A nanobody against acylphosphatase, side chain by side chain

The starting design is a nanobody modelled against a helix of acylphosphatase and the strand beside it. All structures and binding effects described here come from computation, and none has been measured.

Target: MTEARHVIVEGRVQGVGFRAWTRDTAQELTLKGWVRNREDGNVEAHIEGPEGQIDRMMRRLHDGPMAARVDRVQADPAEQIGAVDFEIRS

Starting nanobody: EVQLVESGGGTVQPGGSLRLSCEVSGTIYIAIAMGWDRQAPGKQRELVATILKDGITEYADSVKGRFAISRDKDKNTVYLEMNNLKPEDTAVYYCDVITADGSGNTYLRSWGQGTQVTVSS

A model of the two together, with the target as the first chain:
Amino acid sequence: MTEARHVIVEGRVQGVGFRAWTRDTAQELTLKGWVRNREDGNVEAHIEGPEGQIDRMMRRLHDGPMAARVDRVQADPAEQIGAVDFEIRS
Amino acid sequence: EVQLVESGGGTVQPGGSLRLSCEVSGTIYIAIAMGWDRQAPGKQRELVATILKDGITEYADSVKGRFAISRDKDKNTVYLEMNNLKPEDTAVYYCDVITADGSGNTYLRSWGQGTQVTVSS
């Protein structure tokens, strides 16, 4: 069963390769959706896939790439959009 | 607020074994993950093992087949069995837990103070 989450990542998470890391990690976990930088300094993502793989992704988001510092992650249920890949958005 | 206390560290020879324990106390909401990271001198902290709320485990490639993470839900304790230890496993090992805050949708990580593991001849 496919689930979806809308995610906000807070911390030192822009300018550190976070979006590329997120796409690569999501692809490894066979998750679909998108990731983007927000004007407030946060990273925003939409993540679709099996609940177990979403849980793995949520855990990994607390690590991020080497240069990141993740302070908190907010995750809310979301409507599926039928994503077929995982992309970086502007 | 959550408190984490690690124990079980020490010095062993290569090929030896240790069992780390982490007792989690304080105000505890549903934890989405509990686990262990480590930091060797002069290196960045790295993930060692994690156990998710449904019991799914993940391990760093360098420890797969040698380390095992487990959880005792009744005592709110997480364990790391470390077997066939190698000099490169020498590090401070930190327990962590990721729990929801009072909103239920915002997740925070809490860390312990660490326990030293030394593998040397």

The nanobody's CDR2 lies against the target's helix around Asp55, Arg56 and Arg59, while CDR3 reaches target His62 and pairs with the strand at Val73 and Ala75. Numbering is sequential along each chain rather than by an antibody scheme. Mutations are always in the nanobody, and each variant is built on the running best and compared with it.

The first variant combines p.Thr50Ile, p.Thr57His and p.Thr106Val. Thr50 hydrogen-bonds to target Arg59, Thr57 grazes target Arg56, and Thr106 rests on target Arg72. Predicted affinity falls. Ile50 still touches Arg59, His57 has no steady partner, and Val106 adds target Gln74. Losing the hydrogen bond at position 50 may be the cost, though it is not tested alone.

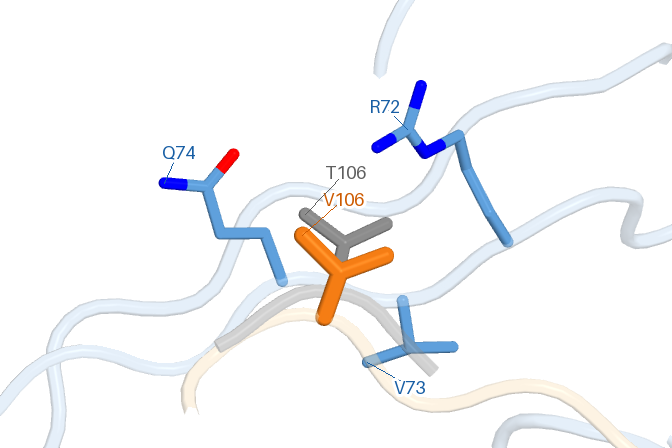
The p.Thr106Val site beside target Arg72, Val73 and Gln74, with the old side chain gray, the new one orange and target residues blue. Dashes in these pictures mark polar contacts in a single prediction; the discussion ignores those that don't recur across predictions.

On its own, p.Lys53Asn replaces a lysine that forms a salt bridge with target Asp55. Predicted affinity is lower. Shorter and uncharged, asparagine finds no lasting contact, which suggests the bridge helps in this design.

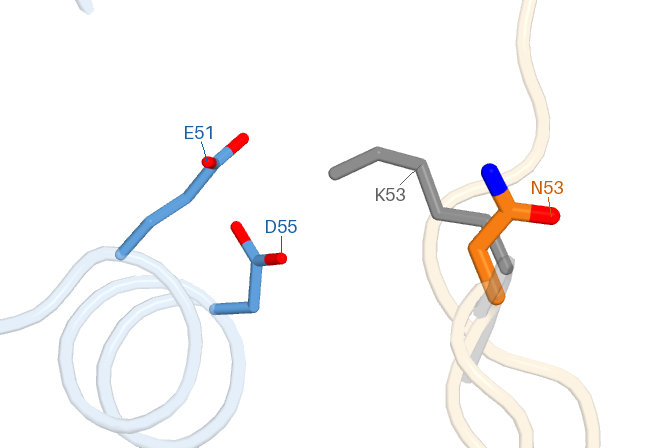
The p.Lys53Asn site with target Glu51 and Asp55.

Next come p.Asp96Gln and p.Ile98Tyr. Asp96 pairs with the charge of target Arg59, and Ile98 sits against Arg59 and target His62. Predicted affinity falls sharply, and no reliable binding arrangement emerges. Either the missing charge or the bulky ring could be responsible.

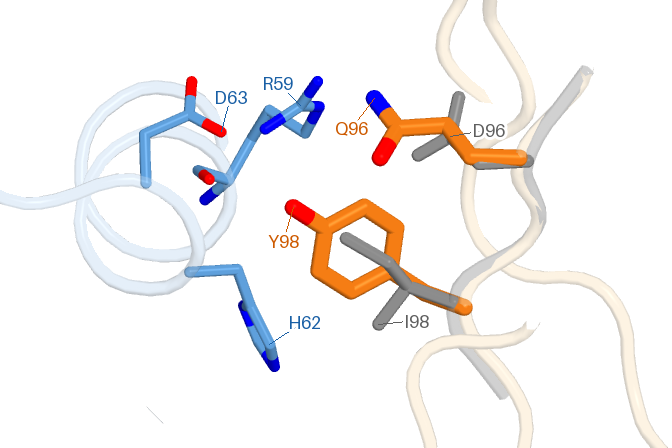
The p.Ile98Tyr and p.Asp96Gln sites laid onto the earlier pose, with target Arg59, His62 and Asp63.

The mutation p.Asn105Asp alters a residue that hydrogen-bonds to target Asp76 and, backbone to backbone, to target Ala75. Predicted affinity is far lower, with the nanobody's placement uncertain. The shape hardly changes, so repulsion from Asp76 is the likely cause.

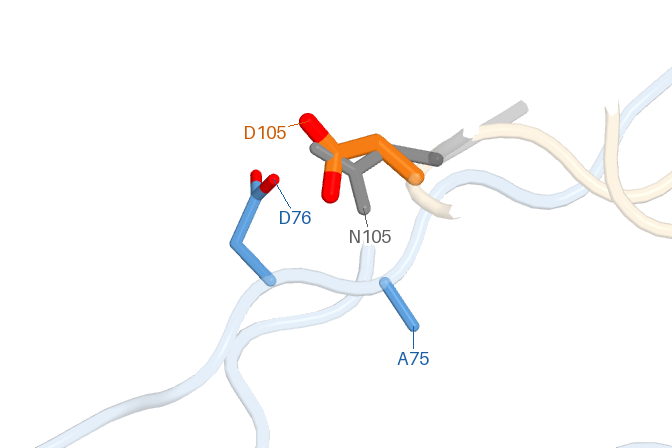
The p.Asn105Asp site with target Ala75 and Asp76.

In CDR2, p.Ile56Phe replaces a side chain that only brushes target Gly52 and Arg56. Predicted affinity rises, and this becomes the running best. Phe56 lies against the target's Arg56, plausibly because a flat aromatic ring offers arginine a good surface.

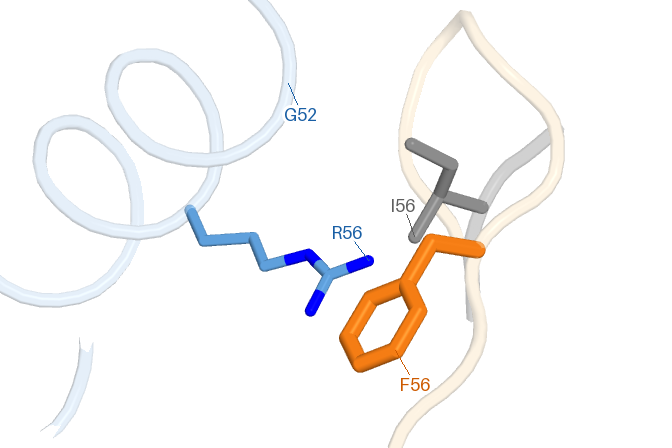
The p.Ile56Phe site with target Gly52 and Arg56.

Then p.Phe56Leu changes that ring, alongside p.Arg109His. Arg109 touches target His62 and forms a salt bridge with target Asp63, though it is also near positive Arg59. Predicted affinity falls steeply. Leu56 keeps its contact, but His109 retains only His62, and the nanobody's Thr50 loses its hydrogen bond. The missing salt bridge is a plausible contributor.

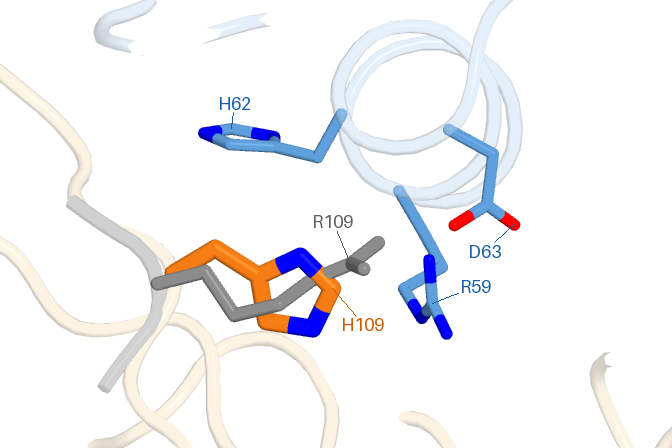
The p.Arg109His site with target Arg59, His62 and Asp63.

Another variant carries p.Ala33Glu, p.Glu58Tyr and p.Ile98Ser. Ala33 and Ile98 both meet target Arg59, Ile98 also meets His62, and the nanobody's Glu58 pairs with target Arg60. The result is much lower predicted affinity and no dependable pose. Crowding, a lost salt bridge and reduced packing are all possible explanations.

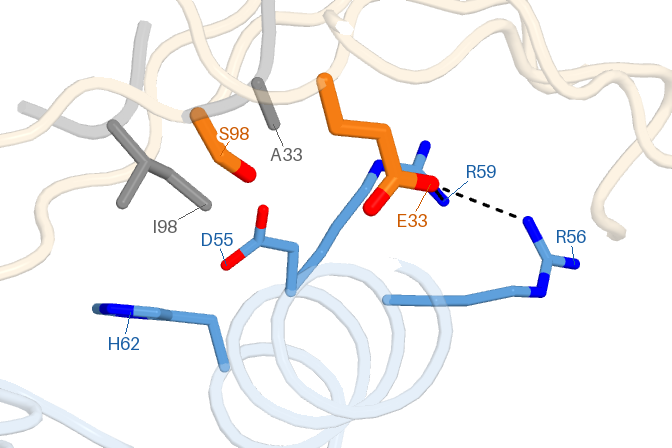
The p.Ala33Glu and p.Ile98Ser sites with target Asp55, Arg56, Arg59 and His62.

Now p.Phe56Leu joins p.Tyr107His and p.Leu108Ile. Phe56 covers target Arg56, and Leu108 leans on target Arg72. Tyr107 touches target Met58 and Ala75 and makes backbone hydrogen bonds involving target His62 and Val73. Predicted affinity is about the same, so the running best stays. Leu56 still meets Arg56, His107 keeps only the Val73 bond, and Ile108 makes glancing contacts. Leucine seems tolerable at 56, pointing toward position 109 for the earlier drop.

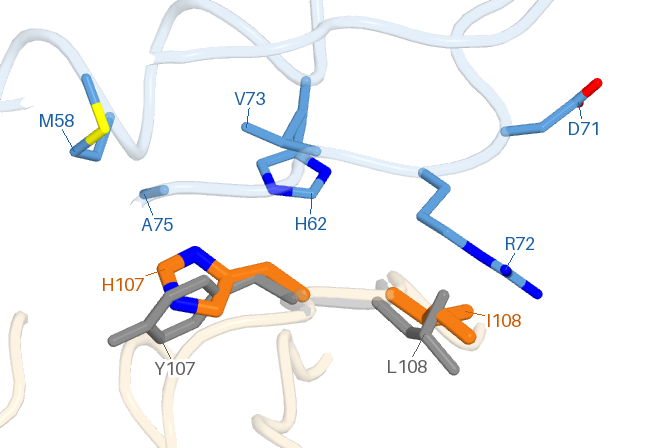
The p.Tyr107His and p.Leu108Ile sites with target Met58, His62, Arg72 and Val73.

The pair p.Ile98Pro and p.Thr106Ile changes the residues lying on target Arg59 and His62, and on target Arg72, respectively. Predicted affinity falls a long way, leaving no trustworthy pose. Proline may distort the start of CDR3, but its effect cannot be separated from the isoleucine's.

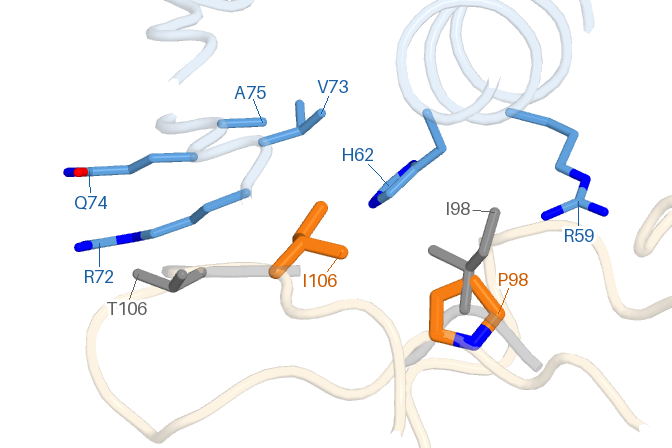
The p.Thr106Ile and p.Ile98Pro sites with target Arg59, His62, Arg72 and Val73.

With p.Tyr107Lys as its partner, p.Thr106Ile is tried again. Thr106 touches target Arg72, while Tyr107 spans target Met58, His62, Val73 and Ala75. Predicted affinity is far lower. Ile106 moves over to Met58 and Ala75, and Lys107 loses the backbone bond to Val73, suggesting disrupted strand pairing. The nanobody's Thr50 also lets go of target Arg59.

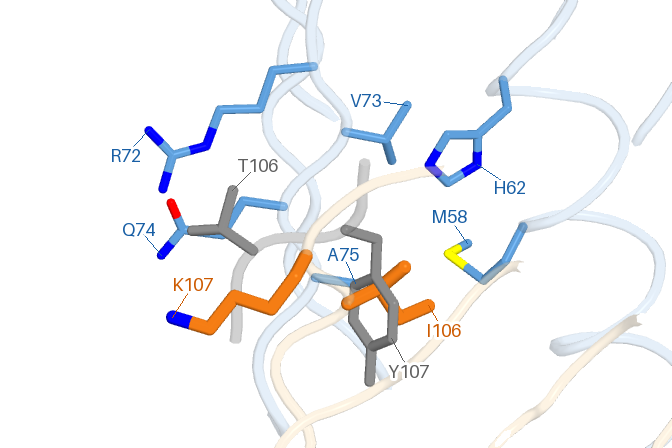
The p.Tyr107Lys and p.Thr106Ile sites with target Met58, Arg72, Val73 and Ala75.

The next combination is p.Ile32Phe, p.Asn105Ser and p.Tyr107Arg. Ile32 skims target Met58, Asn105 bonds to target Ala75 and Asp76, and Tyr107 has the contacts just described. Predicted affinity is higher, and all three enter the running best. Ser105 preserves its predecessor's bonds, Arg107 keeps Met58 and Val73, and Phe32 has no steady partner. The nanobody's Gln44 picks up target Met66, but the contacts do not clearly explain the gain.

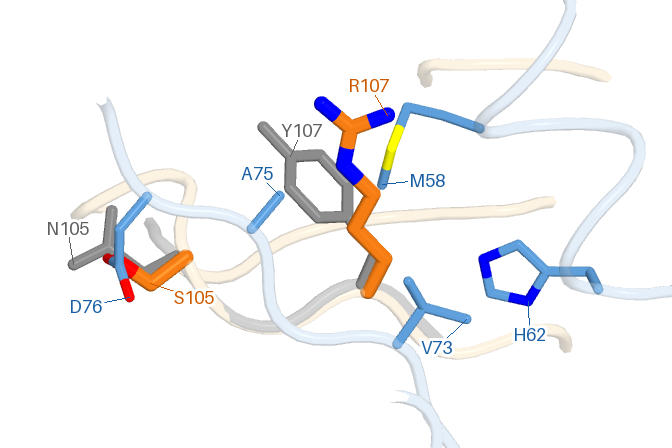
The p.Tyr107Arg and p.Asn105Ser sites with target Met58, Val73, Ala75 and Asp76.

By now Lys53 has no steady hold on the target, and p.Lys53Ser replaces it. Predicted affinity is essentially unchanged, and lysine stays. Serine makes no contact either, so the lysine may matter only when it reaches target Asp55.

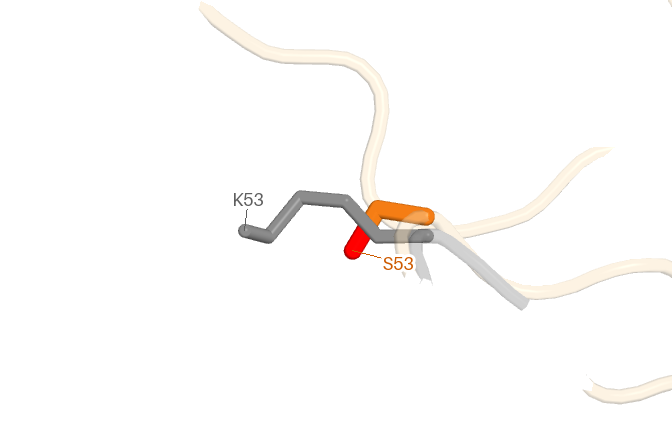
The p.Lys53Ser site, with no target residue near enough to draw.

Within CDR3, p.Ile98Val, p.Ser105Glu and p.Arg109Lys arrive together. On the target, Ile98 touches Arg59 and His62, Ser105 bonds to Ala75 and Asp76, and Arg109 meets His62 and Asp63. Predicted affinity falls heavily. Lys109 keeps the arginine's contacts, but Val98 loses Arg59, and Glu105 trades a hydrogen bond for a negative charge beside Asp76. That echoes the aspartate variant, although any of the three could contribute.

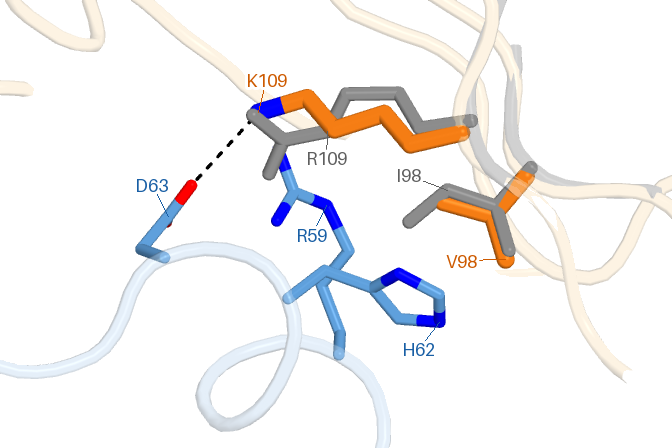
The p.Arg109Lys and p.Ile98Val sites with target Arg59, His62 and Asp63.

A further variant has p.Ala33Gly, p.Gly104Ser and p.Arg109Tyr. Ala33 grazes target Arg59, Gly104 has no steady partner, and Arg109 holds target His62 and Asp63. Predicted affinity is much lower, and the nanobody shifts. Ser104 bonds to target Arg72 and Phe32 meets the helix, but Gly33 and Tyr109 lose contact, as do the hydrogen bonds from Thr50 to target Arg59 and from Ser105 to target Ala75. The new contacts apparently cannot compensate.

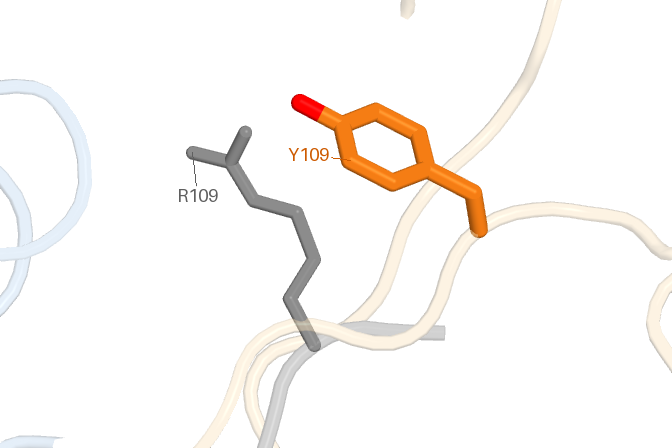
The p.Arg109Tyr site with the old binder laid onto the new pose and no target residue near enough to draw.

The mutations p.Ala33Phe and p.Arg109Thr revisit the alanine near target Arg59 and the arginine paired with target Asp63. Down goes predicted affinity, by a wide margin, with no convincing pose. Threonine cannot make the salt bridge, and phenylalanine may be too large for its site.

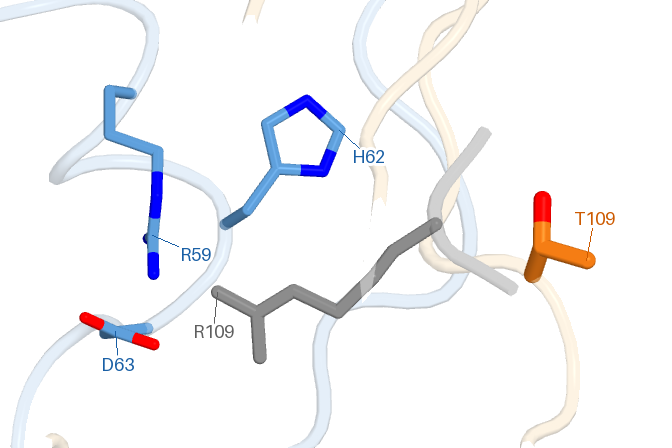
The p.Arg109Thr site laid onto the earlier pose, with target Arg59, His62 and Asp63.

Then come p.Ala100Leu, at a position without steady target contact, and p.Leu108Thr, where leucine rests on target Arg72. Predicted affinity rises, and both pass into the running best. Leu100 has no steady partner and Thr108 makes only light contacts, yet the nanobody's Phe32 now settles on target Asp55, Met58 and Arg59. The benefit may be indirect, through loop positioning.

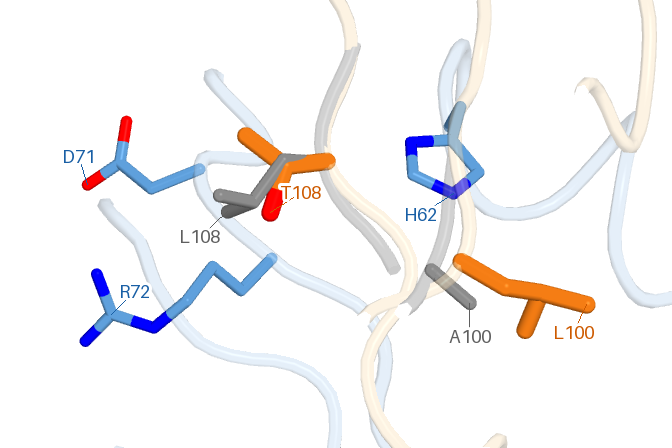
The p.Leu108Thr and p.Ala100Leu sites with target His62, Asp71 and Arg72.

The reversion p.Arg107Tyr replaces an arginine that touches target Met58 and pairs with the backbone of target Val73. Predicted affinity holds about level, so arginine stays. Tyr107 keeps both contacts and adds packing on target His62 and Val73, suggesting that the shared contacts matter more than the charge.

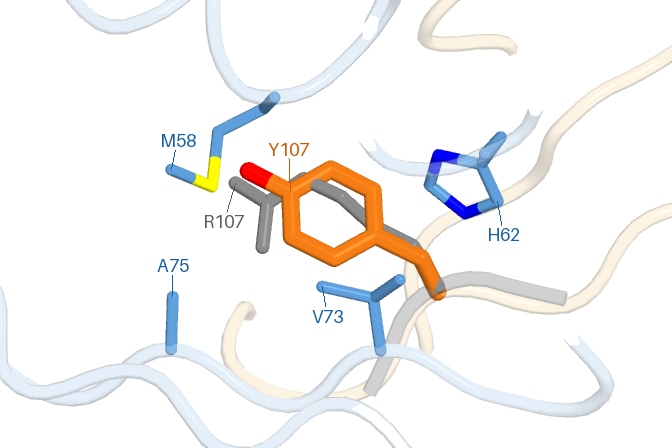
The p.Arg107Tyr site with target Met58, His62, Val73 and Ala75.

The best design overall carries p.Ile32Phe, p.Ile56Phe, p.Ala100Leu, p.Asn105Ser, p.Tyr107Arg and p.Leu108Thr. Its predicted affinity is far higher than the starting design's, and its interface is confidently modelled, with Lys53 again reaching target Asp55.

Final nanobody: EVQLVESGGGTVQPGGSLRLSCEVSGTIYIAFAMGWDRQAPGKQRELVATILKDGFTEYADSVKGRFAISRDKDKNTVYLEMNNLKPEDTAVYYCDVITLDGSGSTRTRSWGQGTQVTVSS

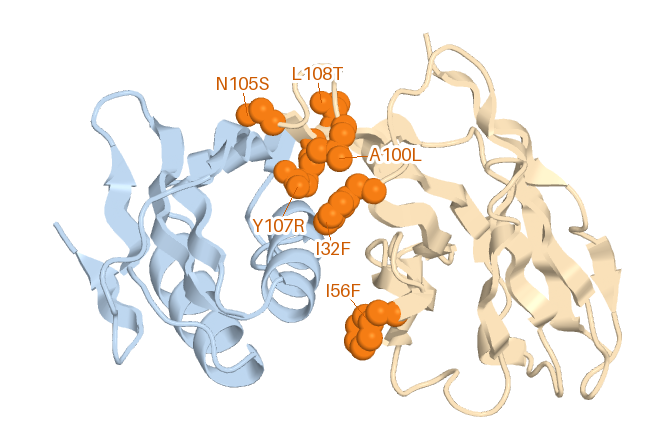
The whole final complex, with the target pale blue, the nanobody pale orange and side chains that differ from the start as orange spheres.

Against this target's helix, the predictions favor packing surrounded by complementary charges. The nanobody's Phe32, Leu52 and Ile98 cover target Arg59, Thr50 hydrogen-bonds to it, and an aromatic ring at 56 suits target Arg56, though leucine appears tolerable. Its Lys53, Glu58 and Arg109 pair with target Asp55, Arg60 and Asp63, respectively.

Along the strand, they favor backbone pairing from nanobody positions 105 and 107 to target Ala75 and Val73. That goes with a neutral hydrogen-bonding side chain at 105, threonine at 106, and arginine or tyrosine at 107 to reach target Met58. They disfavor an acidic residue at 105, beside target Asp76. Every variant replacing the nanobody's Ala33, Ile98, Thr106 or Arg109 also has lower predicted affinity, so keeping these is the cautious choice, although none was changed alone.